# Reading the interface of a minibinder against dihydrofolate reductase

The starting design is a 63-residue minibinder modelled against dihydrofolate reductase from Enterobacterales. It lays its second helix across the target's strands and a neighboring helix, while a short binder strand pairs with a target strand. Every structure and outcome here comes from structure prediction, and none has been measured.

Target sequence: MISLIAAVAKNNGIGANNALPWYCSRDLKLFKQKTLGEIVVMGRKTAESLGKPLKDRFNFVLSRNPHLVPKGFSIIRDIEEVKELANLHSVYIIGGSEIYRQFVDVADRAFISHIETDAVEADTFFPMDELKAVFNRKMTINYFDELQNEPAFDHVMYWKQ

Starting binder sequence: MERVEIPLSPEMVEKGIELVDIVLADKPEFRKEAEKQLREAYELGGIFVLEEDEIEAYRKVFS

In silico complex, binder last:
């Protein structure tokens, strides 16, 4: 099964090579709980932004060039190899924009946290229009603003009927 | 579209099948994940949300 997973601002911003200008501890816990022990697939820029592989997950970089894969990450060369893994395992696509765009039409579902922030400095974006053109069903959990300096968010599971 | 917010209780988390069935009528294979999300929501202070077209089905179950 292939799942997209992302946290997006009001403008659909997902960040840059740097950390996002928001912090949401509840969303980070949800992300960990979904991905722990599973396969995560990312682009090179996302892997560089992490600095090191996510602990207790199988970390893959989707790249045709093995010399661009950061230390501690495995390579996967194309979307067809990801589909083959997904026949046997849960696979989470964790970014960035180009990687999300490649998987919108092949993913079985998406987990999107809609963060109540503007993220005006964002330079990369989630393909939300493309996702909503494909995915017409959803389940929503609202996490309202209970924590100081942390935004409220809707955690949404999207799928297609 | 108007939505209804449903605060979660320990009983509703335990009866998660009924809530999940309202939303997942077309995708029962996602039931385990949806039940997990209800438990996570209860632990983290999340609120279950029904869309306008799901409200009638909810009322039949919880009237």
């Amino acid at each position: 099964m292939i799942s997209l997973i992302a946290a997006v601002a009001k403008n659909n911003g997902i960040g840059a090579n740097n950390a996002l200008p928001w912090y949401c501890s509840r969303d980070l816990k949800l992300f960990k709980q979904k991905t722990l022990g599973e396969i995560v697939v990312m682009g090179r820029k996302t892997a560089e932004s992490l600095g090191k592989p996510l602990k207790d997950r199988f970390n893959f970089v989707l790249s045709r060039n093995p010399h661009l894969v950061p230390k501690g990450f495995s390579i996967i060369r194309d979307i067809e190899e990801v589909k083959e893994l997904a026949n046997l395992h849960s696979v989470y696509i964790i970014g960035g924009s180009e990687i999300y765009r490649q998987f919108v039409d092949v993913a079985d579902r998406a987990f999107i946290s809609h963060i109540e922030t503007d993220a005006v400095e964002a330079d990369t974006f989630f393909p939300m229009d493309e996702l909503k053109a494909v995915f017409n069903r959803k389940m929503t959990i609202n996490y309202f603003d209970e924590l100081q300096n942390e935004p409220a968010f809707d955690h949404v599971m999207y799928w297609k009927q | 579209m108007e939505r209804v917010e449903i605060p979660l209780s320990p009983e509703m988390v335990e009866k998660g099948i009924e809530l999940v069935d309202i939303v997942l009528a077309d995708k029962p294979e996602f039931r385990k994940e949806a039940e997990k999300q209800l438990r996570e929501a209860y632990e983290l202070g999340g609120i279950f949300v029904l869309e306008e077209d799901e409200i009638e089905a909810y009322r039949k179950v919880f009237s």

On the binder's second helix, Phe30 lies against target Met1, Arg109 and Trp159, while Ala34 and Leu38 meet target Met139. Further along, Ala41 rests on target Ile141 and Leu44 on target Leu30 and Tyr143. On the binder strand, Ile47 and Val49 make backbone hydrogen bonds to target Asn142 and Thr140. Salt bridges join binder Arg3, Asp26, Glu33 and Glu51 to target Asp154, Arg137, Lys34 and Lys138, respectively.

Each variant is made from, and compared with, the best design so far, called the parent.

## 1. Ala41Met

This mutation is predicted to weaken binding severely. Alanine on the second helix sits against target Ile141, but methionine yields no reliable placement of the binder, so there are no new contacts to interpret. The longer side chain probably lacks room. Ala41 stays.

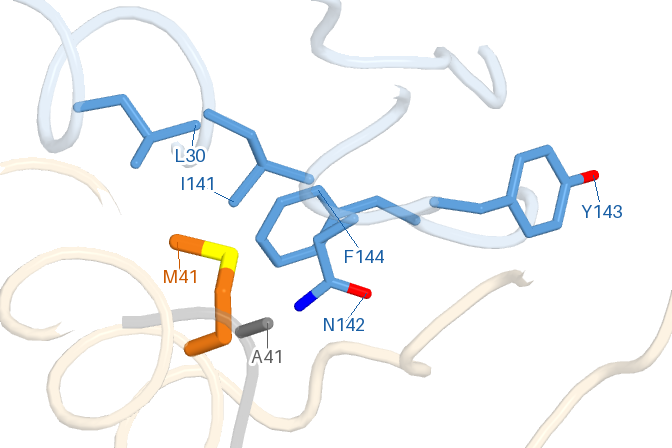
Ala41Met, with the old side chain in gray, the new one in orange, and target Leu30, Ile141, Asn142, Tyr143 and Phe144 in blue. Throughout, dashed lines are the polar contacts of just the one model drawn; some don't hold up in repeat predictions, and the text doesn't count them.

## 2. Gln37Met

The variant is predicted to bind more tightly and becomes the parent. Glutamine, midway along the second helix, only grazes a largely hydrophobic patch that includes target Phe111, Met139, Ile141 and Met157. Methionine settles against target Met157, and a flexible nonpolar chain plausibly suits this surface better than an amide needing hydrogen-bond partners. Elsewhere, binder Val20 gains contact with target Met139, and binder Asp26 loses its packing against target Arg137.

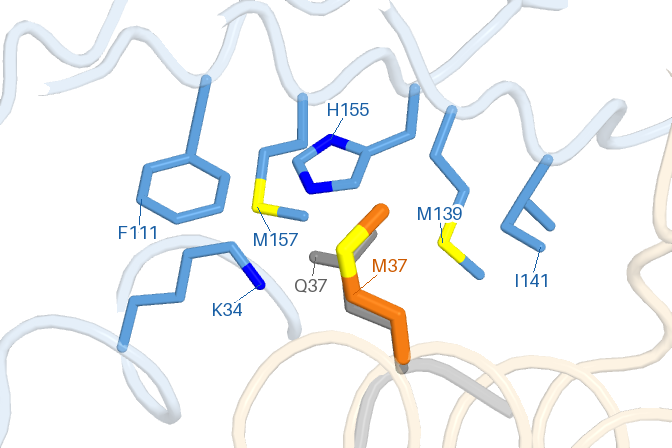
Gln37Met beside target Phe111, Met139, Ile141 and Met157.

## 3. Arg3Tyr

The change is predicted to be neutral and is not kept. In this parent, the loop arginine only brushes target Asn142 and Asp154, and tyrosine finds no lasting partner. There seems to be little interaction here to lose.

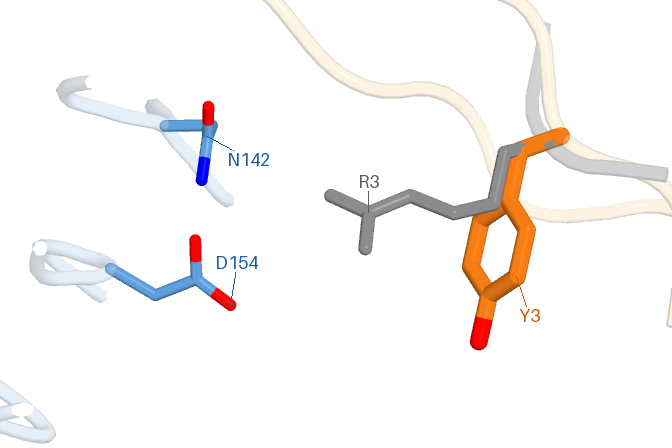
Arg3Tyr with target Asn142 and Asp154.

## 4. Ala41His

Histidine is computed to be strongly unfavorable, so the parent stands. It retains alanine's contact with target Ile141, reaches target Leu30, Tyr143 and His155, and hydrogen-bonds to that tyrosine. However, binder Val20 loses target Met139, and binder Val23 and Asp26 lose their bonds to target Arg137. Taken with the methionine result, this suggests that bulk at position 41 disturbs how the binder sits, whatever local contacts it adds.

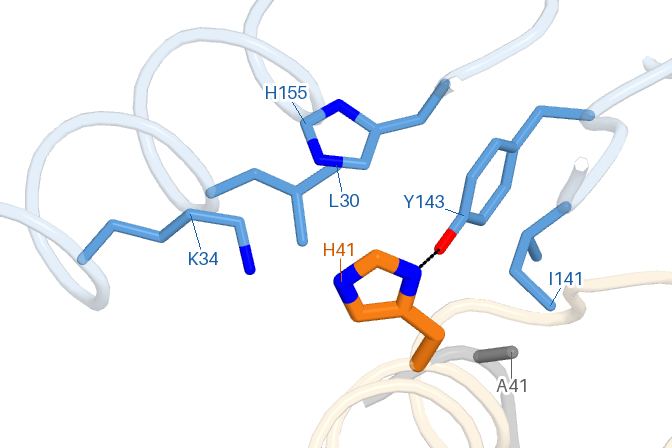
Ala41His among target Leu30, Lys34, Ile141, Tyr143 and His155.

## 5. Leu24Phe + Lys36Glu

Predicted binding is essentially unchanged, and neither mutation carries forward. On the first helix, phenylalanine keeps leucine's contact with target Trp159 and adds target Met157. On the second, glutamate gives up lysine's hydrogen bond to the backbone of target Gln33. A gain may offset a loss, or both may matter little.

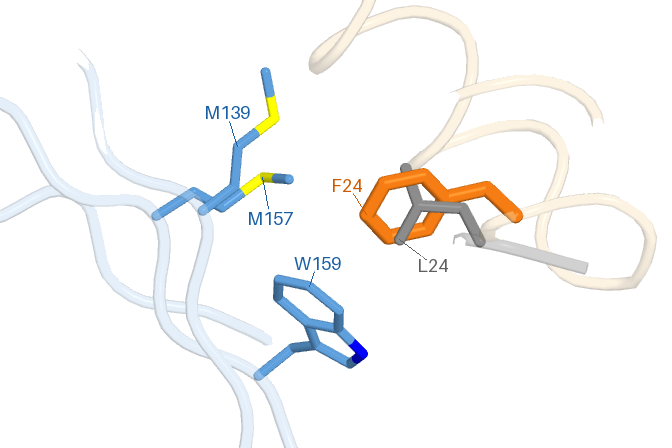
Leu24Phe near target Met139, Met157 and Trp159.

## 6. Val23Tyr + Val49Phe

Together these are predicted to impair binding, and both valines stay. Tyr23 on the first helix keeps the backbone hydrogen bond to target Arg137, adds a bond to the backbone of target Lys138 and touches target Trp159. Phe49 preserves the strand pairing with target Thr140 and extends to target Asn142. These added contacts do not explain the decline, and neither mutation can be blamed alone.

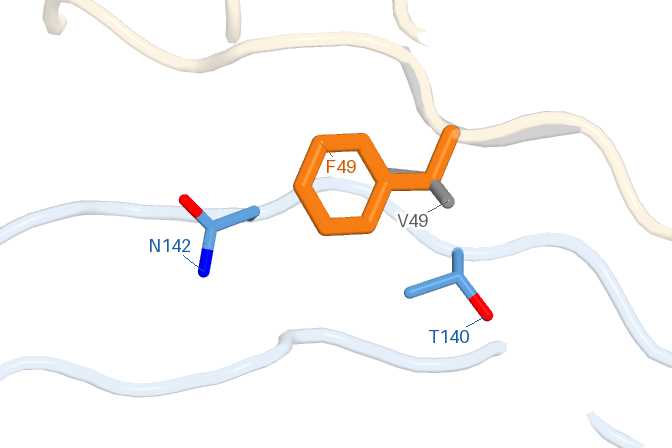
Val49Phe alongside target Thr140 and Asn142.

## 7. Ala34Ser

Serine is predicted to be neutral and is not adopted. Like alanine, it lies against target Met139 from the second helix, presumably because it is nearly as small. Binder Val23 and Asp26 lose their bonds to target Arg137 here too, so that loss alone is unlikely to explain the Ala41His result.

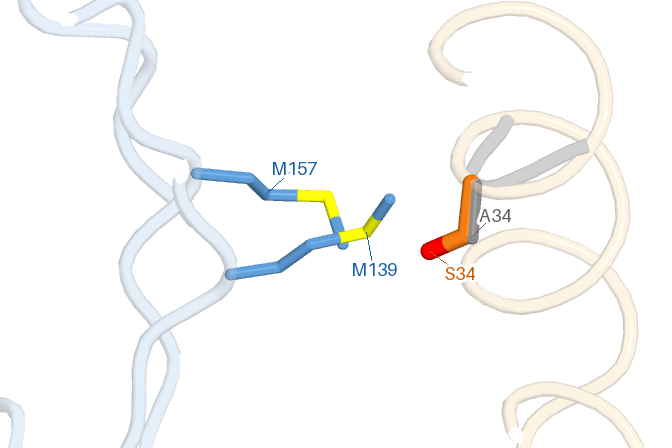
Ala34Ser with target Met139 and Met157.

## 8. Ile47Thr

The computed effect is negligible, and Ile47 stays. Both residues hydrogen-bond to target Asn142 through the backbone and touch target Phe144. Threonine shares isoleucine's beta-branched shape, which generally suits a strand, and the pairing itself uses no side-chain atoms.

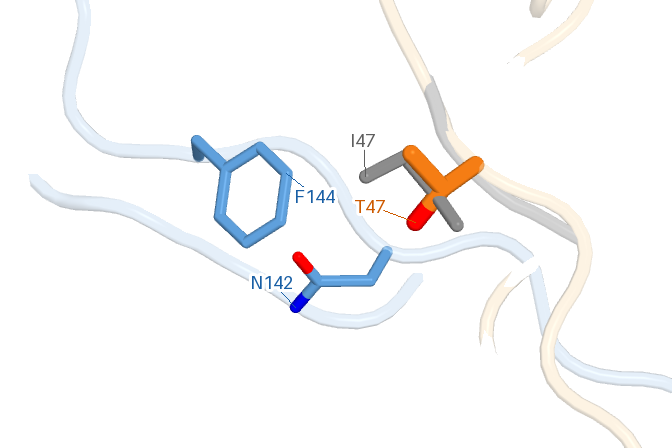
Ile47Thr next to target Asn142 and Phe144.

## 9. Val20Glu

This variant is predicted to bind more weakly and is dropped. Valine on the first helix touches target Met139, whereas glutamate holds no stable contact. Its neighbors rearrange: binder Leu24 loses target Trp159, which binder Ala25 picks up, and bonds to target Arg137 disappear. A charge beside this nonpolar surface may shift the end of the helix.

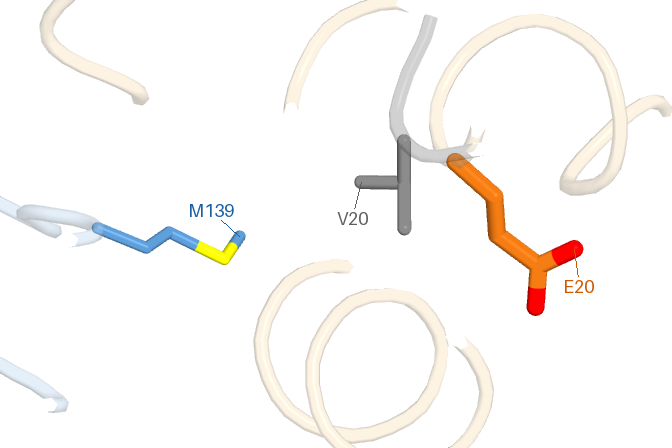
Val20Glu and target Met139.

## 10. Glu54Ala

Removing this charge is predicted to be neutral, so the parent is retained. Glutamate on the third helix only skims target Arg137 and Lys138, and alanine has no persistent contact. Neighboring binder Asp53 forms a salt bridge with target Arg137, which may make up for any attraction lost.

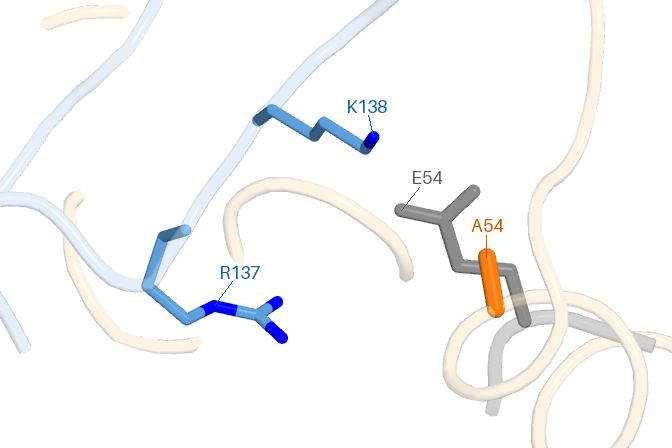
Glu54Ala near target Arg137 and Lys138.

## 11. Glu33Met + Glu35Lys

The pair is predicted to strengthen binding, and both second-helix mutations enter the parent. Met33 gives up glutamate's salt bridge to target Lys34, keeps the contacts with target Arg109 and Phe111, and adds target Met157. Binder Met37 now also reaches target Phe111, although binder Val20, Val23 and Asp26 lose interactions. Position 35 has no lasting target contact in either form.

A more continuous hydrophobic patch could help, as could an indirect effect of Lys35 on the helix. This variant cannot separate the two.

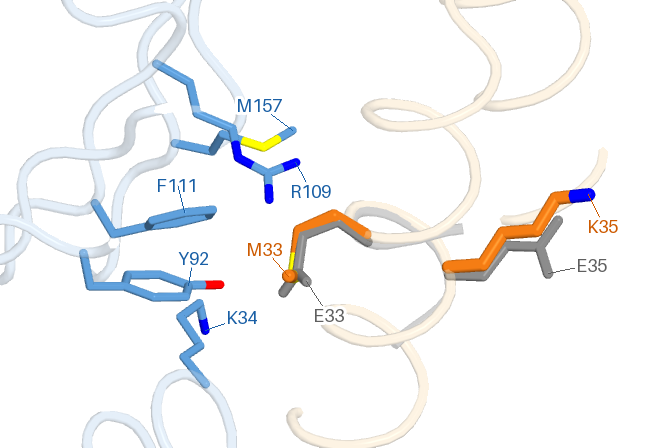
Glu33Met + Glu35Lys with target Lys34, Tyr92, Arg109, Phe111 and Met157.

## 12. Phe30Gln

Predicted binding hardly moves, and Phe30 stays. Near the start of the second helix, the ring contacts target Met1, Asp108, Arg109 and Trp159. Glutamine keeps only the tryptophan, which binder Lys27 no longer touches. The ring's broad contact apparently contributes less than its size suggests.

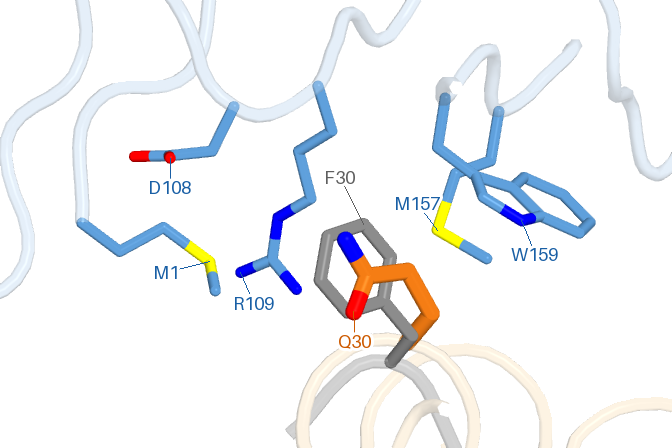
Phe30Gln among target Met1, Asp108, Arg109 and Trp159.

## 13. Lys27Arg + Glu51Asp

These loop mutations are predicted to be neutral together and are not kept. Arg27 trades lysine's contact with target Trp159 for a hydrogen bond to the backbone of target Lys160. Asp51, though shorter than glutamate, maintains both packing and a salt bridge with target Lys138. Conserving both charges may be why so little changes.

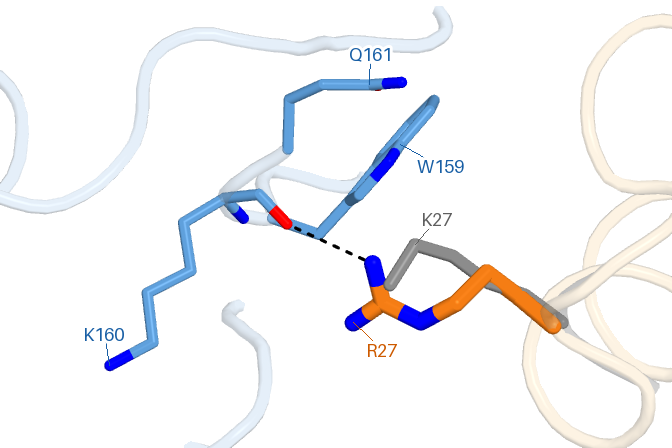
Lys27Arg beside target Trp159, Lys160 and Gln161.

## 14. Glu43Gln

The mutation is computed to make no real difference and is left behind. Glutamate on the second helix has only a glancing contact with target Gln33, and glutamine has no consistent one. The charge seems dispensable at this fringe position.

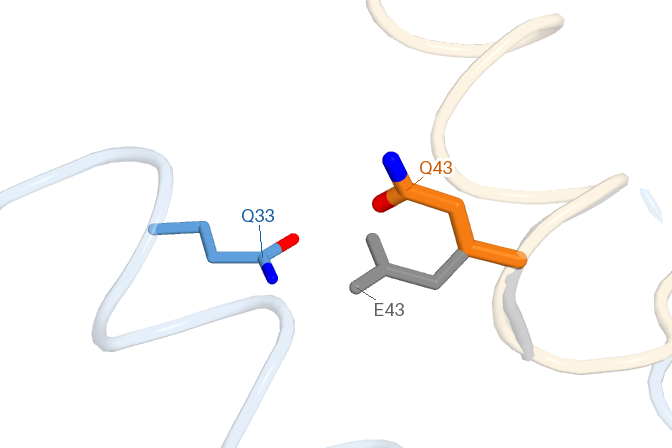
Glu43Gln and target Gln33.

## 15. Ile47Met

This variant is predicted to bind about as tightly as the parent, which stands. Methionine loses isoleucine's contact with target Phe144 but preserves the backbone hydrogen bond to target Asn142. As with threonine, the strand pairing appears to matter more than the side chain.

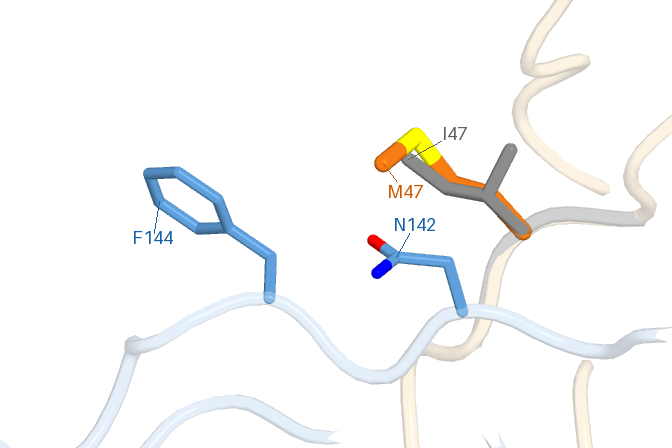
Ile47Met with target Asn142 and Phe144.

## 16. Glu40Gln

Swapping the acid for an amide is predicted to be neutral, and Glu40 remains. Glutamate on the second helix lies against target Leu30 and Gln33 and forms a salt bridge with target Lys34. Glutamine keeps the leucine contact and hydrogen-bonds to target Gln33, perhaps replacing one polar interaction with another of similar worth.

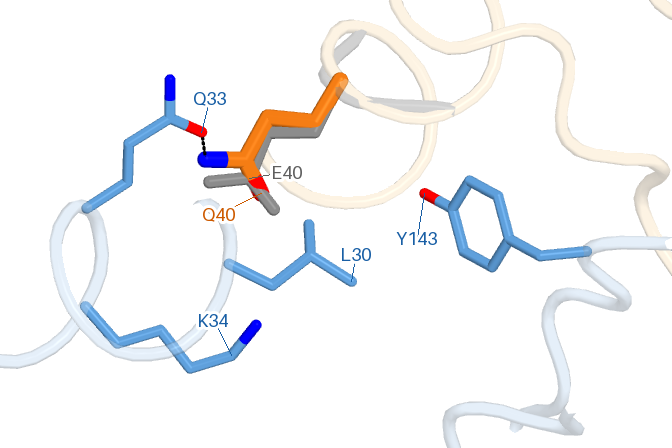
Glu40Gln near target Leu30, Gln33, Lys34 and Tyr143.

## 17. Leu50Val

Valine is predicted to improve binding and joins the parent. Neither residue makes sustained contact with the target, so contacts do not explain the gain. Position 50 directly follows the binder strand, and a beta-branched residue might favor an extended backbone there, but that is conjecture.

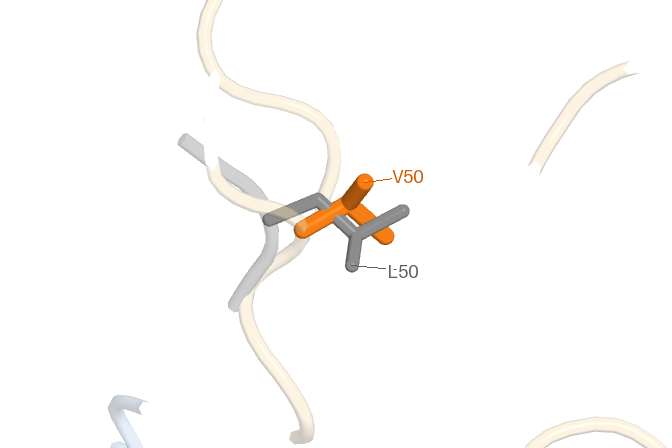
Leu50Val, with no target residue close enough to be drawn.

## 18. Met33Glu

This reversion is predicted to be neutral, and Met33 is retained. Glutamate keeps methionine's contacts with target Arg109, Phe111 and Met157 and restores the salt bridge to target Lys34. Methionine is therefore unnecessary in this background, which cautions against crediting it alone for variant 11.

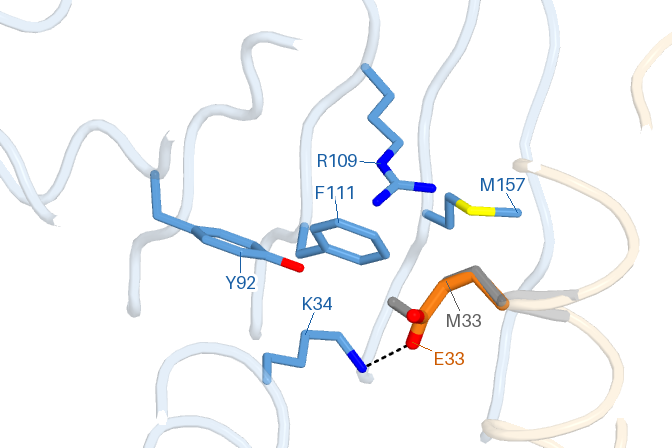
Met33Glu among target Lys34, Arg109, Phe111 and Met157.

## 19. Glu18Asp + Met37Gln

The combination is predicted to be deleterious and is discarded. Position 18 on the first helix has no stable target contact with either acid. Gln37 exchanges methionine's packing against target Phe111, Met139 and Met157 for a hydrogen bond to target Lys34. Since variant 2 isolates the opposite change, lost hydrophobic packing is the likelier cause, although aspartate's lower helix propensity could contribute.

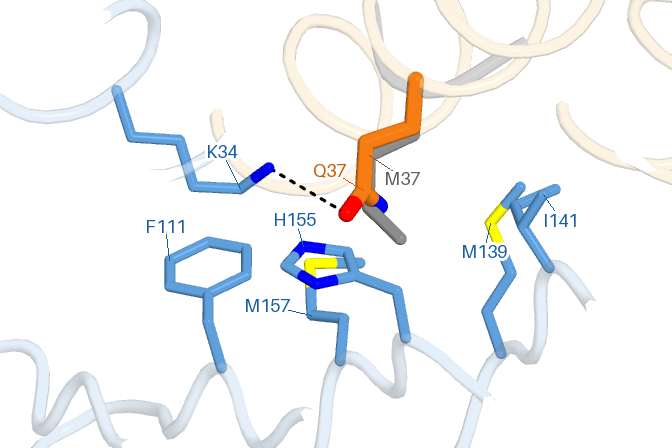
Met37Gln with target Lys34, Phe111, Met139 and Met157.

## The best design and what the target wants

The best design is variant 17, which carries Glu33Met + Glu35Lys + Gln37Met + Leu50Val. It is predicted to bind far more tightly than the start, and its interface is modelled with confidence.

Final binder sequence: MERVEIPLSPEMVEKGIELVDIVLADKPEFRKMAKKMLREAYELGGIFVVEEDEIEAYRKVFS

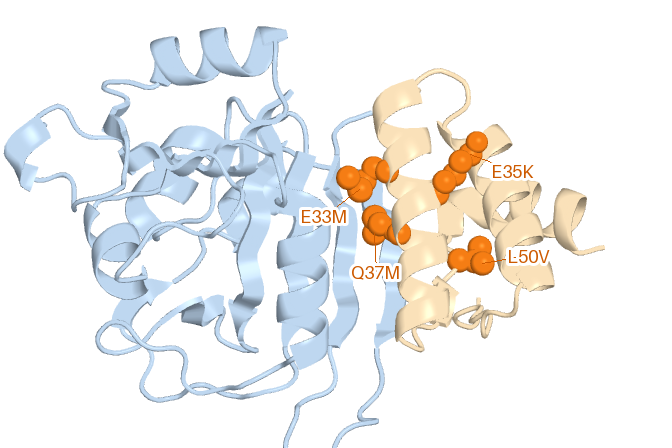
The whole final complex, with the target in pale blue, the binder in pale orange and side chains that differ from the start as orange spheres.

The predictions favor a helix that presents a nonpolar face to the target's strands. The clearest preferences are methionine over glutamine at binder position 37, facing target Phe111, Met139 and Met157, and a small alanine at 41, against target Ile141. Binder position 34 accepts alanine or serine. Binder Leu38, Leu44 and Phe48 extend the hydrophobic surface, though no variant tests them.

Beside the helix, the models retain backbone pairing from binder positions 47 and 49 to target Asn142 and Thr140. Binder position 47 tolerates isoleucine, threonine or methionine, and valine is favored over leucine at 50. Binder positions 3, 30, 33, 40, 43 and 54 are more forgiving, and none of the salt bridges lost along the way appears essential.

The predictions argue against bulk at binder position 41, an acidic residue at 20, and aromatic residues at 23 and 49 together. They also discourage judging a mutation by added contacts alone, since a side chain can touch more of this target and still weaken predicted binding.